The binder covers a patch on a CDC48 N-terminal subdomain domain-containing protein, where a loop bearing acidic side chains, a threonine and an isoleucine lies beside strands that offer valine, lysine and leucine. The binder is a helical minibinder of 73 residues, and it meets this surface with its first and third helices.

The target sequence: MPKEKRLRIFHDETAIAGELVIHTDLKDELEIKTKAEIVVAKRRFIFRVKTLKTIEEFKIFGNPEDLQSKGIQDNSIATIRAPIE

The starting binder: SEEEEDEDLYELLRQLAKAALATGNYSLVRAMIRRIEARSSPRLRRIVRQYLRVLDKMEAKARARAERRRRSQ

The two are predicted to dock like this:
Amino acid sequence: MPKEKRLRIFHDETAIAGELVIHTDLKDELEIKTKAEIVVAKRRFIFRVKTLKTIEEFKIFGNPEDLQSKGIQDNSIATIRAPIE
Amino acid sequence: SEEEEDEDLYELLRQLAKAALATGNYSLVRAMIRRIEARSSPRLRRIVRQYLRVLDKMEAKARARAERRRRSQ
């Protein structure tokens, strides 16, 4: 089982559709490489990952239109992990 | 390292996009991003071009909002 965390995900206009922005330490902790899986209400979505050191370690950021099309609301709780195979 | 370089560029571009959103001056920010593109290696230019597209989308949304407000007057 890959390591996972339940964190709040936020809409960020400056994020690129299809990508998530997470803290560099969070990526390392969860052993995420280039892609991450988001689980919300038993639905699973794959995103490419970008990292920054200047954001909070406990938040996930994504593009508003992208997240909204997937039914992921601003400031909602999601599980994040490396993709399962 | 390439990863650290990519992260630094991404942070800069993200902050420029935020500045465009806050000020409404998309033409100035686009010019700044184009200058970055001209000085970037081929590998980094891909990241820069993604942000030019992000900026275009943000500007289009801002124009659509302004259009809706004019019609409601």

Every structure and binding verdict here comes from prediction, not measurement. Each candidate is made from, and compared with, the template, meaning the best design so far.

Q: Does p.Glu4Lys damage binding to the target?

A: It doesn't; predicted binding is stable. Near the start of helix 1, neither glutamate nor lysine makes a lasting contact with the target, so reversing the charge seems to matter little. The starting design remains the template.

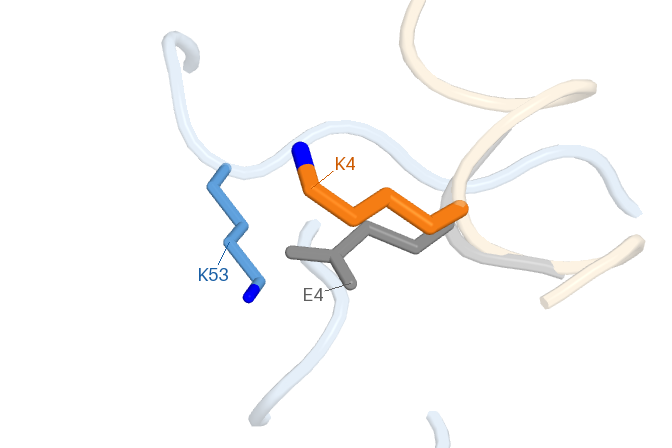
The site of p.Glu4Lys, with the old side chain in gray, the new one in orange and target Lys53 in blue. The close-ups each come from a single predicted structure, whose polar contacts are dashed; a bond that most other predictions lack is treated as absent in the text.

Q: Which word fits binding after p.Lys18Gly with p.Tyr51Asn: stronger or weaker?

A: Weaker, and by a wide predicted margin. In the template, binder Lys18 forms a salt bridge with target Asp12 and rests against target Thr14. Binder Tyr51, on helix 3, hydrogen-bonds to that threonine's backbone and lies against target Ile16. The candidate has no reliable pose. Both replacements probably lack the reach for those contacts, but their effects cannot be separated.

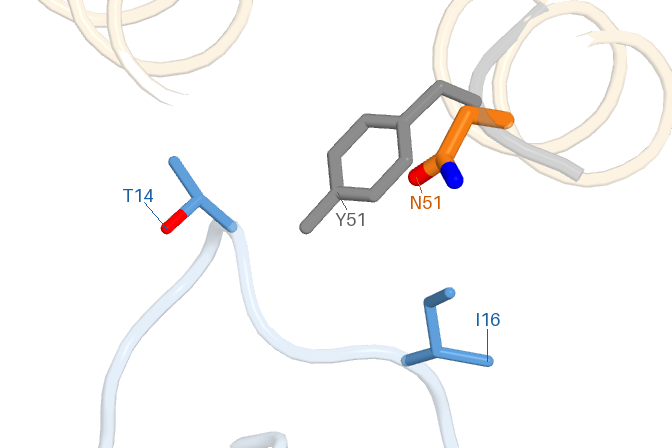
The p.Tyr51Asn mutation beside target Thr14 and Ile16, with the candidate laid onto the template's pose.

Q: How would you characterise the outcome of p.Lys18Tyr with p.Leu21Phe?

A: Impaired binding is predicted. Tyrosine cannot reproduce the salt bridge from binder Lys18 to target Asp12, and phenylalanine adds bulk where binder Leu21 only grazes target Glu13. The binder's placement becomes uncertain, and either ring could be responsible.

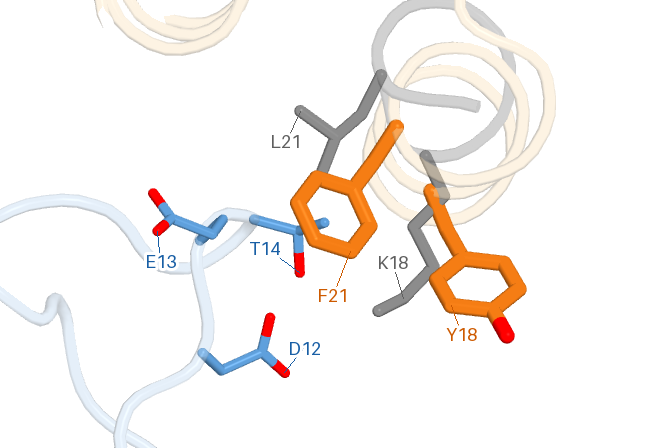
The p.Lys18Tyr and p.Leu21Phe mutations with target Asp12, Glu13 and Thr14.

Q: Is the p.Lys61Tyr candidate a weaker or stronger partner for the target?

A: Weaker, it appears from the prediction. Binder Lys61, on helix 3, forms salt bridges with target Glu13 and Glu65. No dependable pose emerges with tyrosine, but a neutral ring is plausibly a poor substitute for a positive charge between carboxylates.

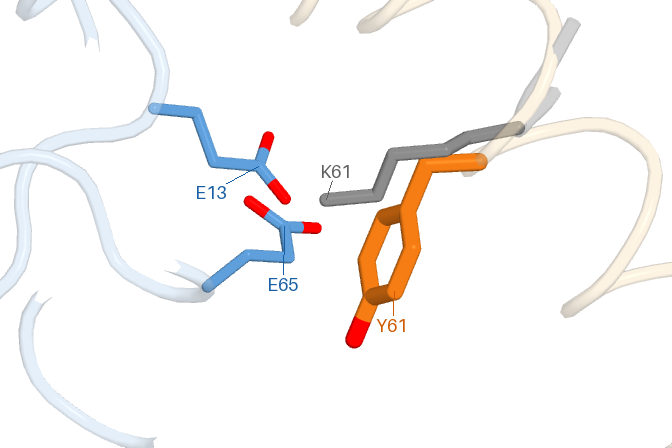
The p.Lys61Tyr mutation with target Glu13 and Glu65.

Q: Could p.Glu11Ile with p.Gln50Lys give the binder a tighter hold?

A: No, the modelled hold is looser. Binder Glu11 lies against target Leu52 and Thr54 and hydrogen-bonds to the latter, which an isoleucine side chain cannot do. Binder Gln50 rests on target Ile16, where lysine would bring a charge near a nonpolar surface. The new pose is too uncertain to show which matters.

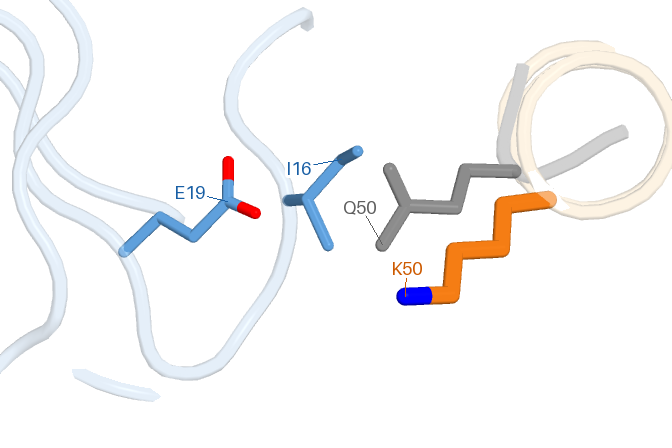
The p.Gln50Lys mutation with target Ile16 and Glu19.

Q: What is your verdict on p.Arg14Lys: a help, a hindrance, or neither?

A: A help to predicted binding. Binder Arg14, on helix 1, forms a salt bridge with target Asp12 and touches target Leu52. Lysine keeps both, adds a hydrogen bond to target Thr14, and settles against target Thr14 and Val21. Its slimmer tip may fit better between loop and strands. Although binder Lys18 loses its own bridge to target Asp12, this candidate becomes the template.

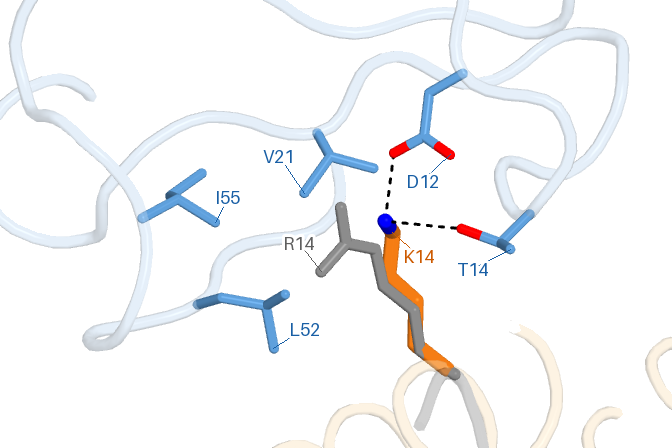
The p.Arg14Lys mutation among target Asp12, Thr14, Val21, Leu52 and Ile55.

Q: Does p.Lys14Phe with p.Gln15Phe damage binding?

A: It does; predicted binding suffers. Binder Phe14 still touches target Thr14, Val21 and Leu52, but gives up the salt bridge and hydrogen bond. Binder Phe15 leans on target Thr54, which glutamine only brushed. Elsewhere, binder Lys18 regains its bridge to target Asp12, and binder Val54 meets target Thr14. These gains apparently fail to replace lysine's polar contacts, though either mutation could contribute.

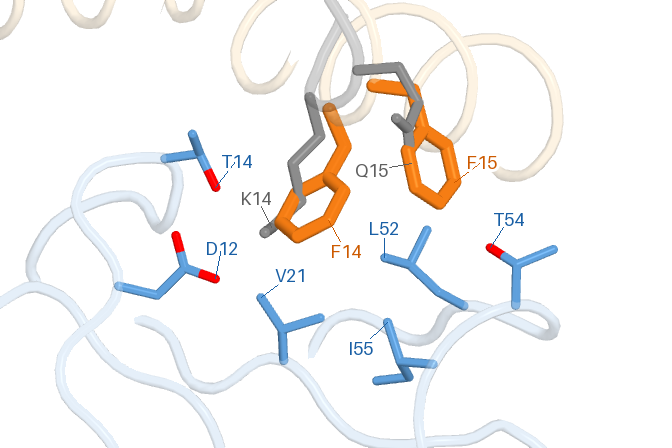
The p.Lys14Phe and p.Gln15Phe mutations with target Asp12, Thr14, Val21, Leu52 and Thr54.

Q: Stronger or weaker: which describes binding with p.Leu21Phe alone?

A: Much weaker, by prediction. Binder Leu21, on helix 1, makes only glancing contact with target Glu13, and phenylalanine finds no steady partner. So small a change in contacts does not explain so large a loss.

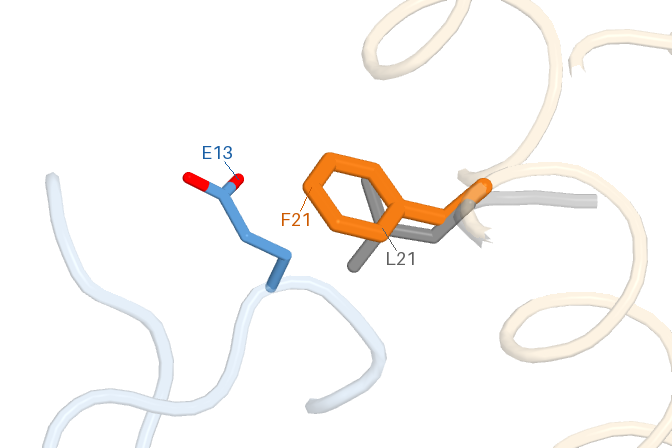
The p.Leu21Phe mutation with target Glu13.

Q: How would you describe the binding outcome of p.Leu21Asn?

A: Impaired binding, as computed. Asparagine also loses the light touch on target Glu13. Binder Glu11 leaves target Leu52, while target Thr14 loses its hydrogen bond from binder Lys14 and its contact with binder Ala17. In exchange, binder Glu7 settles against target Thr51, and binder Val54 against target Thr14 and Ile16. Leucine may help seat helix 1 in a way that neither a ring nor a small amide does.

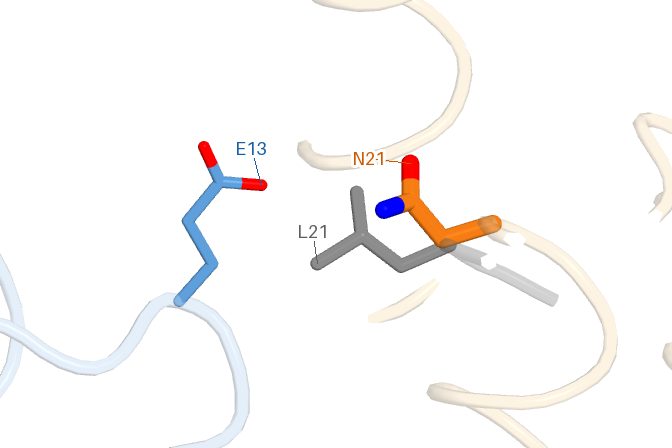
The p.Leu21Asn mutation with target Glu13.

Q: Does p.Lys18Glu make the binder a weaker or stronger partner?

A: Stronger, the prediction suggests. Binder Lys18, no longer bridged to target Asp12 in this template, rests on target Thr14. Glutamate keeps that contact but puts a negative charge close to the aspartate, and binder Glu11 loses its hydrogen bond to target Thr54. Both changes look unfavorable, so the contacts do not explain the gain. The template now carries Lys14 and Glu18.

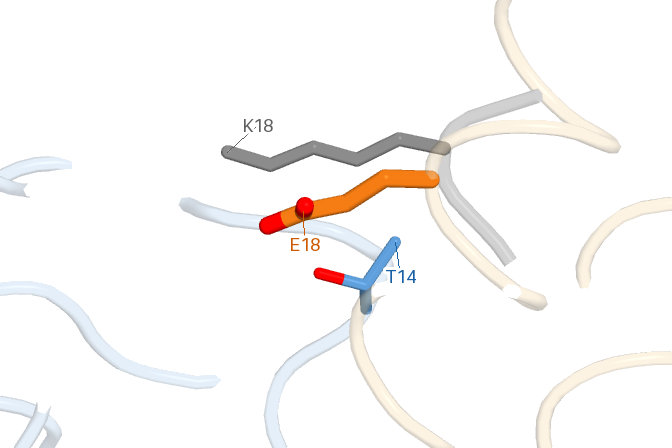
The p.Lys18Glu mutation with target Thr14.

Q: Could p.Tyr10Asp with p.Met58Arg tighten the hold on the target?

A: No, a far looser hold is predicted. Binder Tyr10 lies across the target's strand residues Lys50 and Leu52, while binder Met58 touches target Thr14. Both mutations put a charge in place of a largely nonpolar packing surface. That may be why no convincing pose is found, but neither is tested alone.

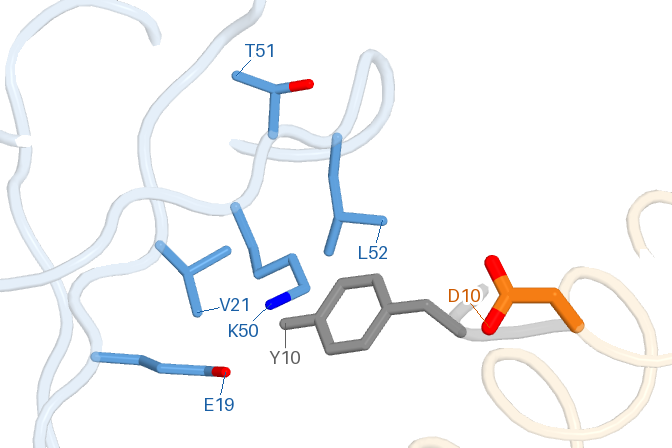
The p.Tyr10Asp mutation near target Val21, Lys50, Thr51 and Leu52, with the candidate laid onto the template's pose.

Q: Would you call p.Lys14Asn with p.Tyr51Val a help, a hindrance, or neither?

A: A large hindrance to computed binding. The candidate cannot be placed with confidence. Asparagine lacks the charge and length that binder Lys14 uses to pair with target Asp12, and valine has no hydroxyl to replace the bond from binder Tyr51 to the target's Thr14 backbone. Both helices probably lose purchase on the loop.

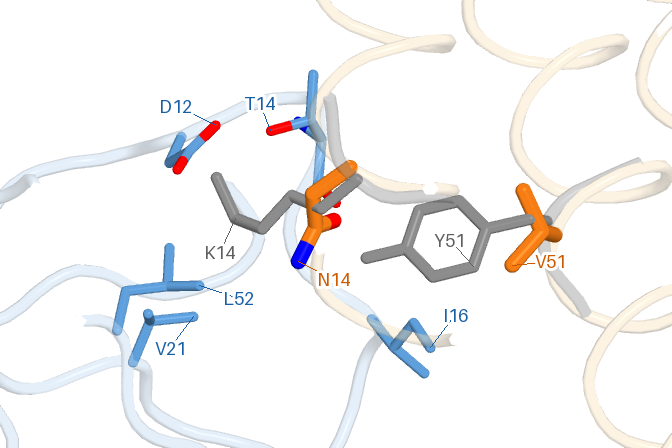
The p.Lys14Asn and p.Tyr51Val mutations, laid onto the template's pose, with target Asp12, Thr14, Ile16, Val21 and Leu52.

Q: Does p.Lys14Tyr harm binding to the target?

A: It does; predicted binding suffers greatly. Binder Tyr14 hydrogen-bonds to target Asp12 and Thr14 and preserves the packing against target Thr14, Val21 and Leu52. What disappears is the salt bridge. A neutral hydrogen bond from a rigid ring seems a poor replacement for a positive charge on a flexible chain.

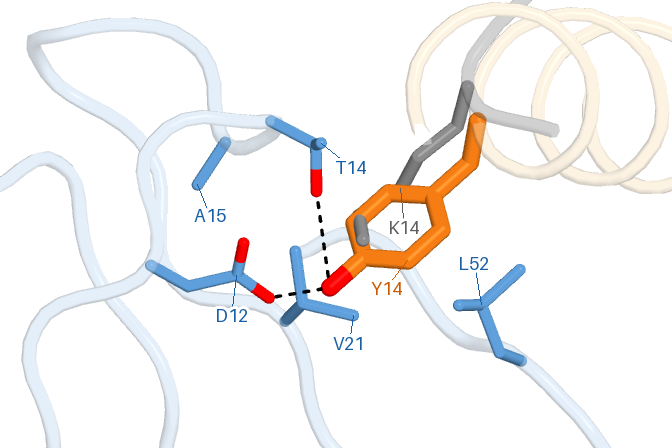
The p.Lys14Tyr mutation among target Asp12, Thr14, Ala15, Val21 and Leu52.

Q: Which word suits binding when p.Lys14Tyr comes with p.Ile33Met: stronger or weaker?

A: Far weaker, in the prediction. Binder Ile33, on helix 2, has no persistent contact with the target, and the candidate has no trustworthy pose. Since tyrosine alone already causes a large loss, methionine offers no evident rescue.

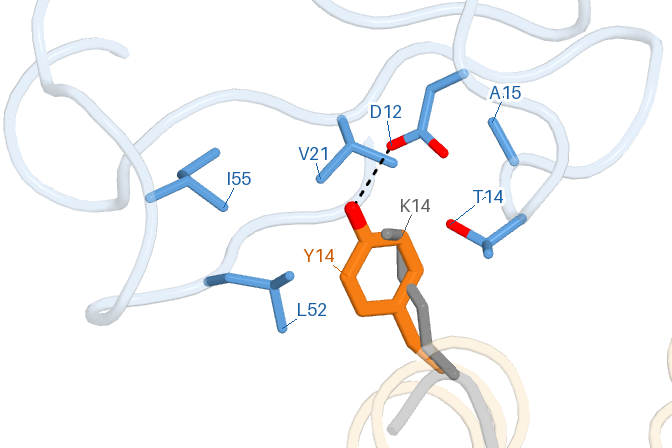
The p.Lys14Tyr mutation with target Asp12, Thr14, Ala15, Val21, Leu52 and Ile55.

Q: What is the binding outcome of p.Gln50Lys on its own?

A: Severely impaired binding, as modelled. Binder Gln50 rests against target Ile16, whereas lysine scarcely reaches it, and the binder shifts on the target. A neutral amide may be easier to accommodate beside this hydrophobic residue than a charge that needs surrounding water.

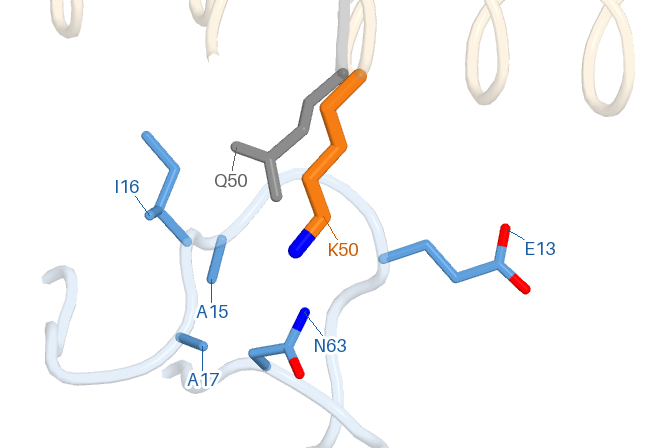
The p.Gln50Lys mutation near target Glu13, Ala15, Ile16, Ala17 and Asn63, with the template laid onto the new pose.

Q: Is the p.Val54Asn candidate a weaker or stronger partner?

A: Weaker, it appears from the calculation. Binder Val54 lightly touches target Glu13, Thr14 and Ile16. Asparagine hydrogen-bonds to the target's Glu13 backbone and presses on Ile16. Binder Glu7 gains hydrogen bonds to target Thr24 and Thr51, and binder Glu11 meets target Thr54. However, binder Tyr10 and Glu11 both come off target Leu52, and binder Lys14 loses its packing against target Thr14. The lost packing may outweigh the new bonds.

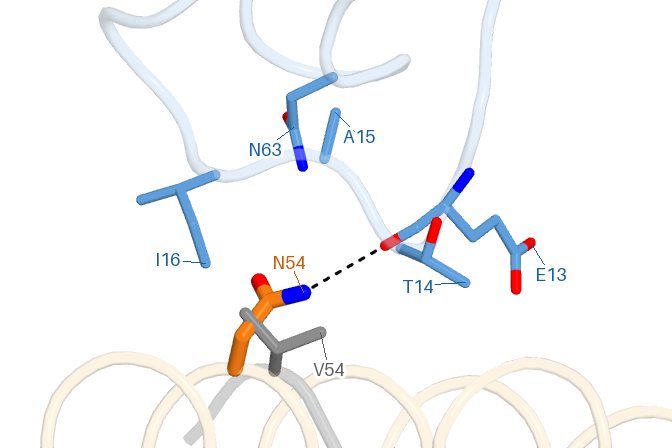
The p.Val54Asn mutation with target Glu13, Thr14, Ala15, Ile16 and Asn63.

Q: Could p.Lys14His with p.Glu18Arg give a tighter hold?

A: No, the expected hold is much looser. Histidine is shorter than lysine and mostly neutral, so it is unlikely to preserve the salt bridge to target Asp12. Arginine at binder position 18 supplies a positive charge nearby, yet the pair yields no settled pose, and the share of each mutation is unknown.

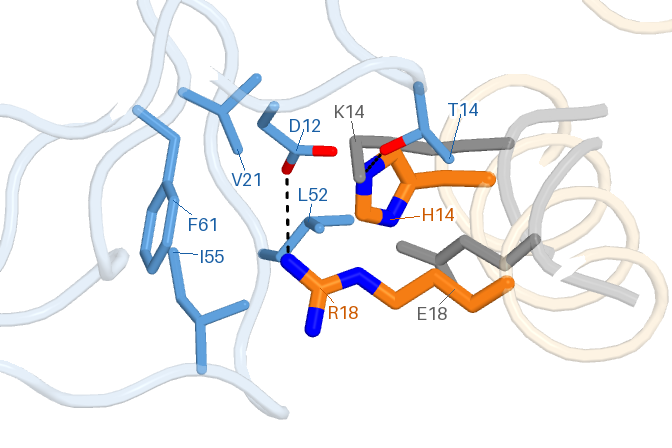
The p.Lys14His and p.Glu18Arg mutations with target Asp12, Thr14, Val21, Leu52, Ile55 and Phe61.

Q: Could you give me your verdict on p.Tyr51Thr: a help, a hindrance, or neither?

A: A major hindrance to predicted binding. Binder Tyr51 reaches the target's Thr14 backbone while lying against target Ile16. Threonine also has a hydroxyl, but on a much shorter side chain, and no reliable pose results. The reach and the ring of tyrosine probably matter, consistent with the paired candidates that put asparagine or valine here.

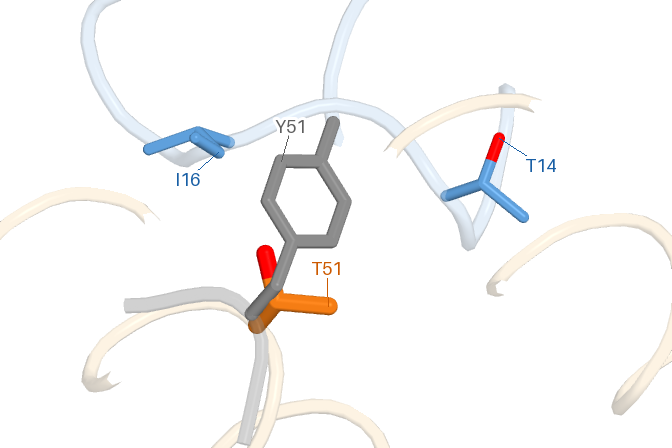
The p.Tyr51Thr mutation beside target Thr14 and Ile16, with the candidate laid onto the template's pose.

Q: Does p.Glu7Gln with p.Glu18Gln damage binding?

A: It doesn't; predicted binding improves. Binder Glu7 has no steady partner in the template, whereas Gln7 hydrogen-bonds to the backbone of target Thr51. Binder Gln18 stays against target Thr14 and removes the like charge beside target Asp12. Binder Leu21 now rests on target Glu13, although binder Lys14 loses its packing against target Thr14. The new bond, the relief of repulsion or both could account for the gain. Both mutations are kept.

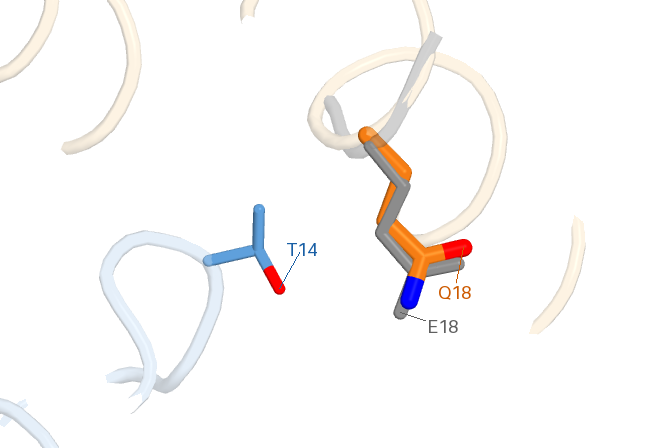
The p.Glu18Gln mutation with target Thr14.

The best design overall differs from the start by p.Glu7Gln, p.Arg14Lys and p.Lys18Gln. It is predicted to bind far better than the starting binder, with a confidently modelled interface.

Its sequence: SEEEEDQDLYELLKQLAQAALATGNYSLVRAMIRRIEARSSPRLRRIVRQYLRVLDKMEAKARARAERRRRSQ

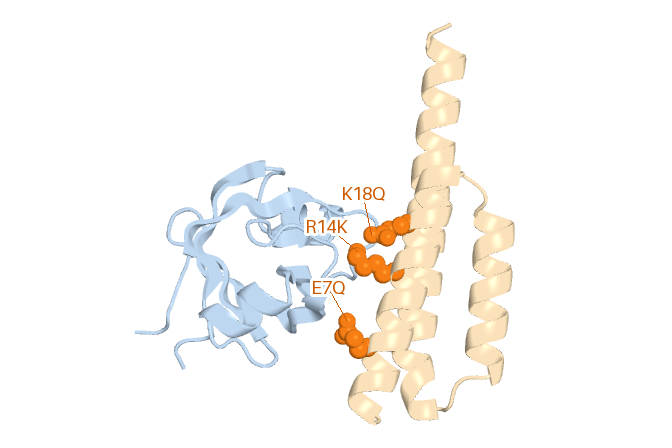
The whole final complex, with the target in pale blue, the binder in pale orange and the side chains that differ from the start as orange spheres.

What, then, does this target want from a binder? The predictions favor holding its loop, from Asp12 to Ile16, with both helices. On helix 1, binder position 14 does best with lysine, which pairs with target Asp12 and hydrogen-bonds to target Thr14. On helix 3, they favor binder Tyr51 for reaching the loop's backbone, neutral Gln50 and nonpolar Val54 against target Ile16, and binder Lys61 between target Glu13 and Glu65.

Around that core, the predictions favor leucine at binder position 21, and glutamines at 7 and 18, tested only as a pair. Binder Tyr10 and Glu11 against the strands and Met58 against the loop also seem worth keeping, though the evidence comes from combined mutations. They disfavor aromatic or uncharged replacements at binder position 14, shorter side chains at 51, lysine at 50, tyrosine at 61, phenylalanine or asparagine at 21, and asparagine at 54, where a new hydrogen bond comes with lost packing elsewhere.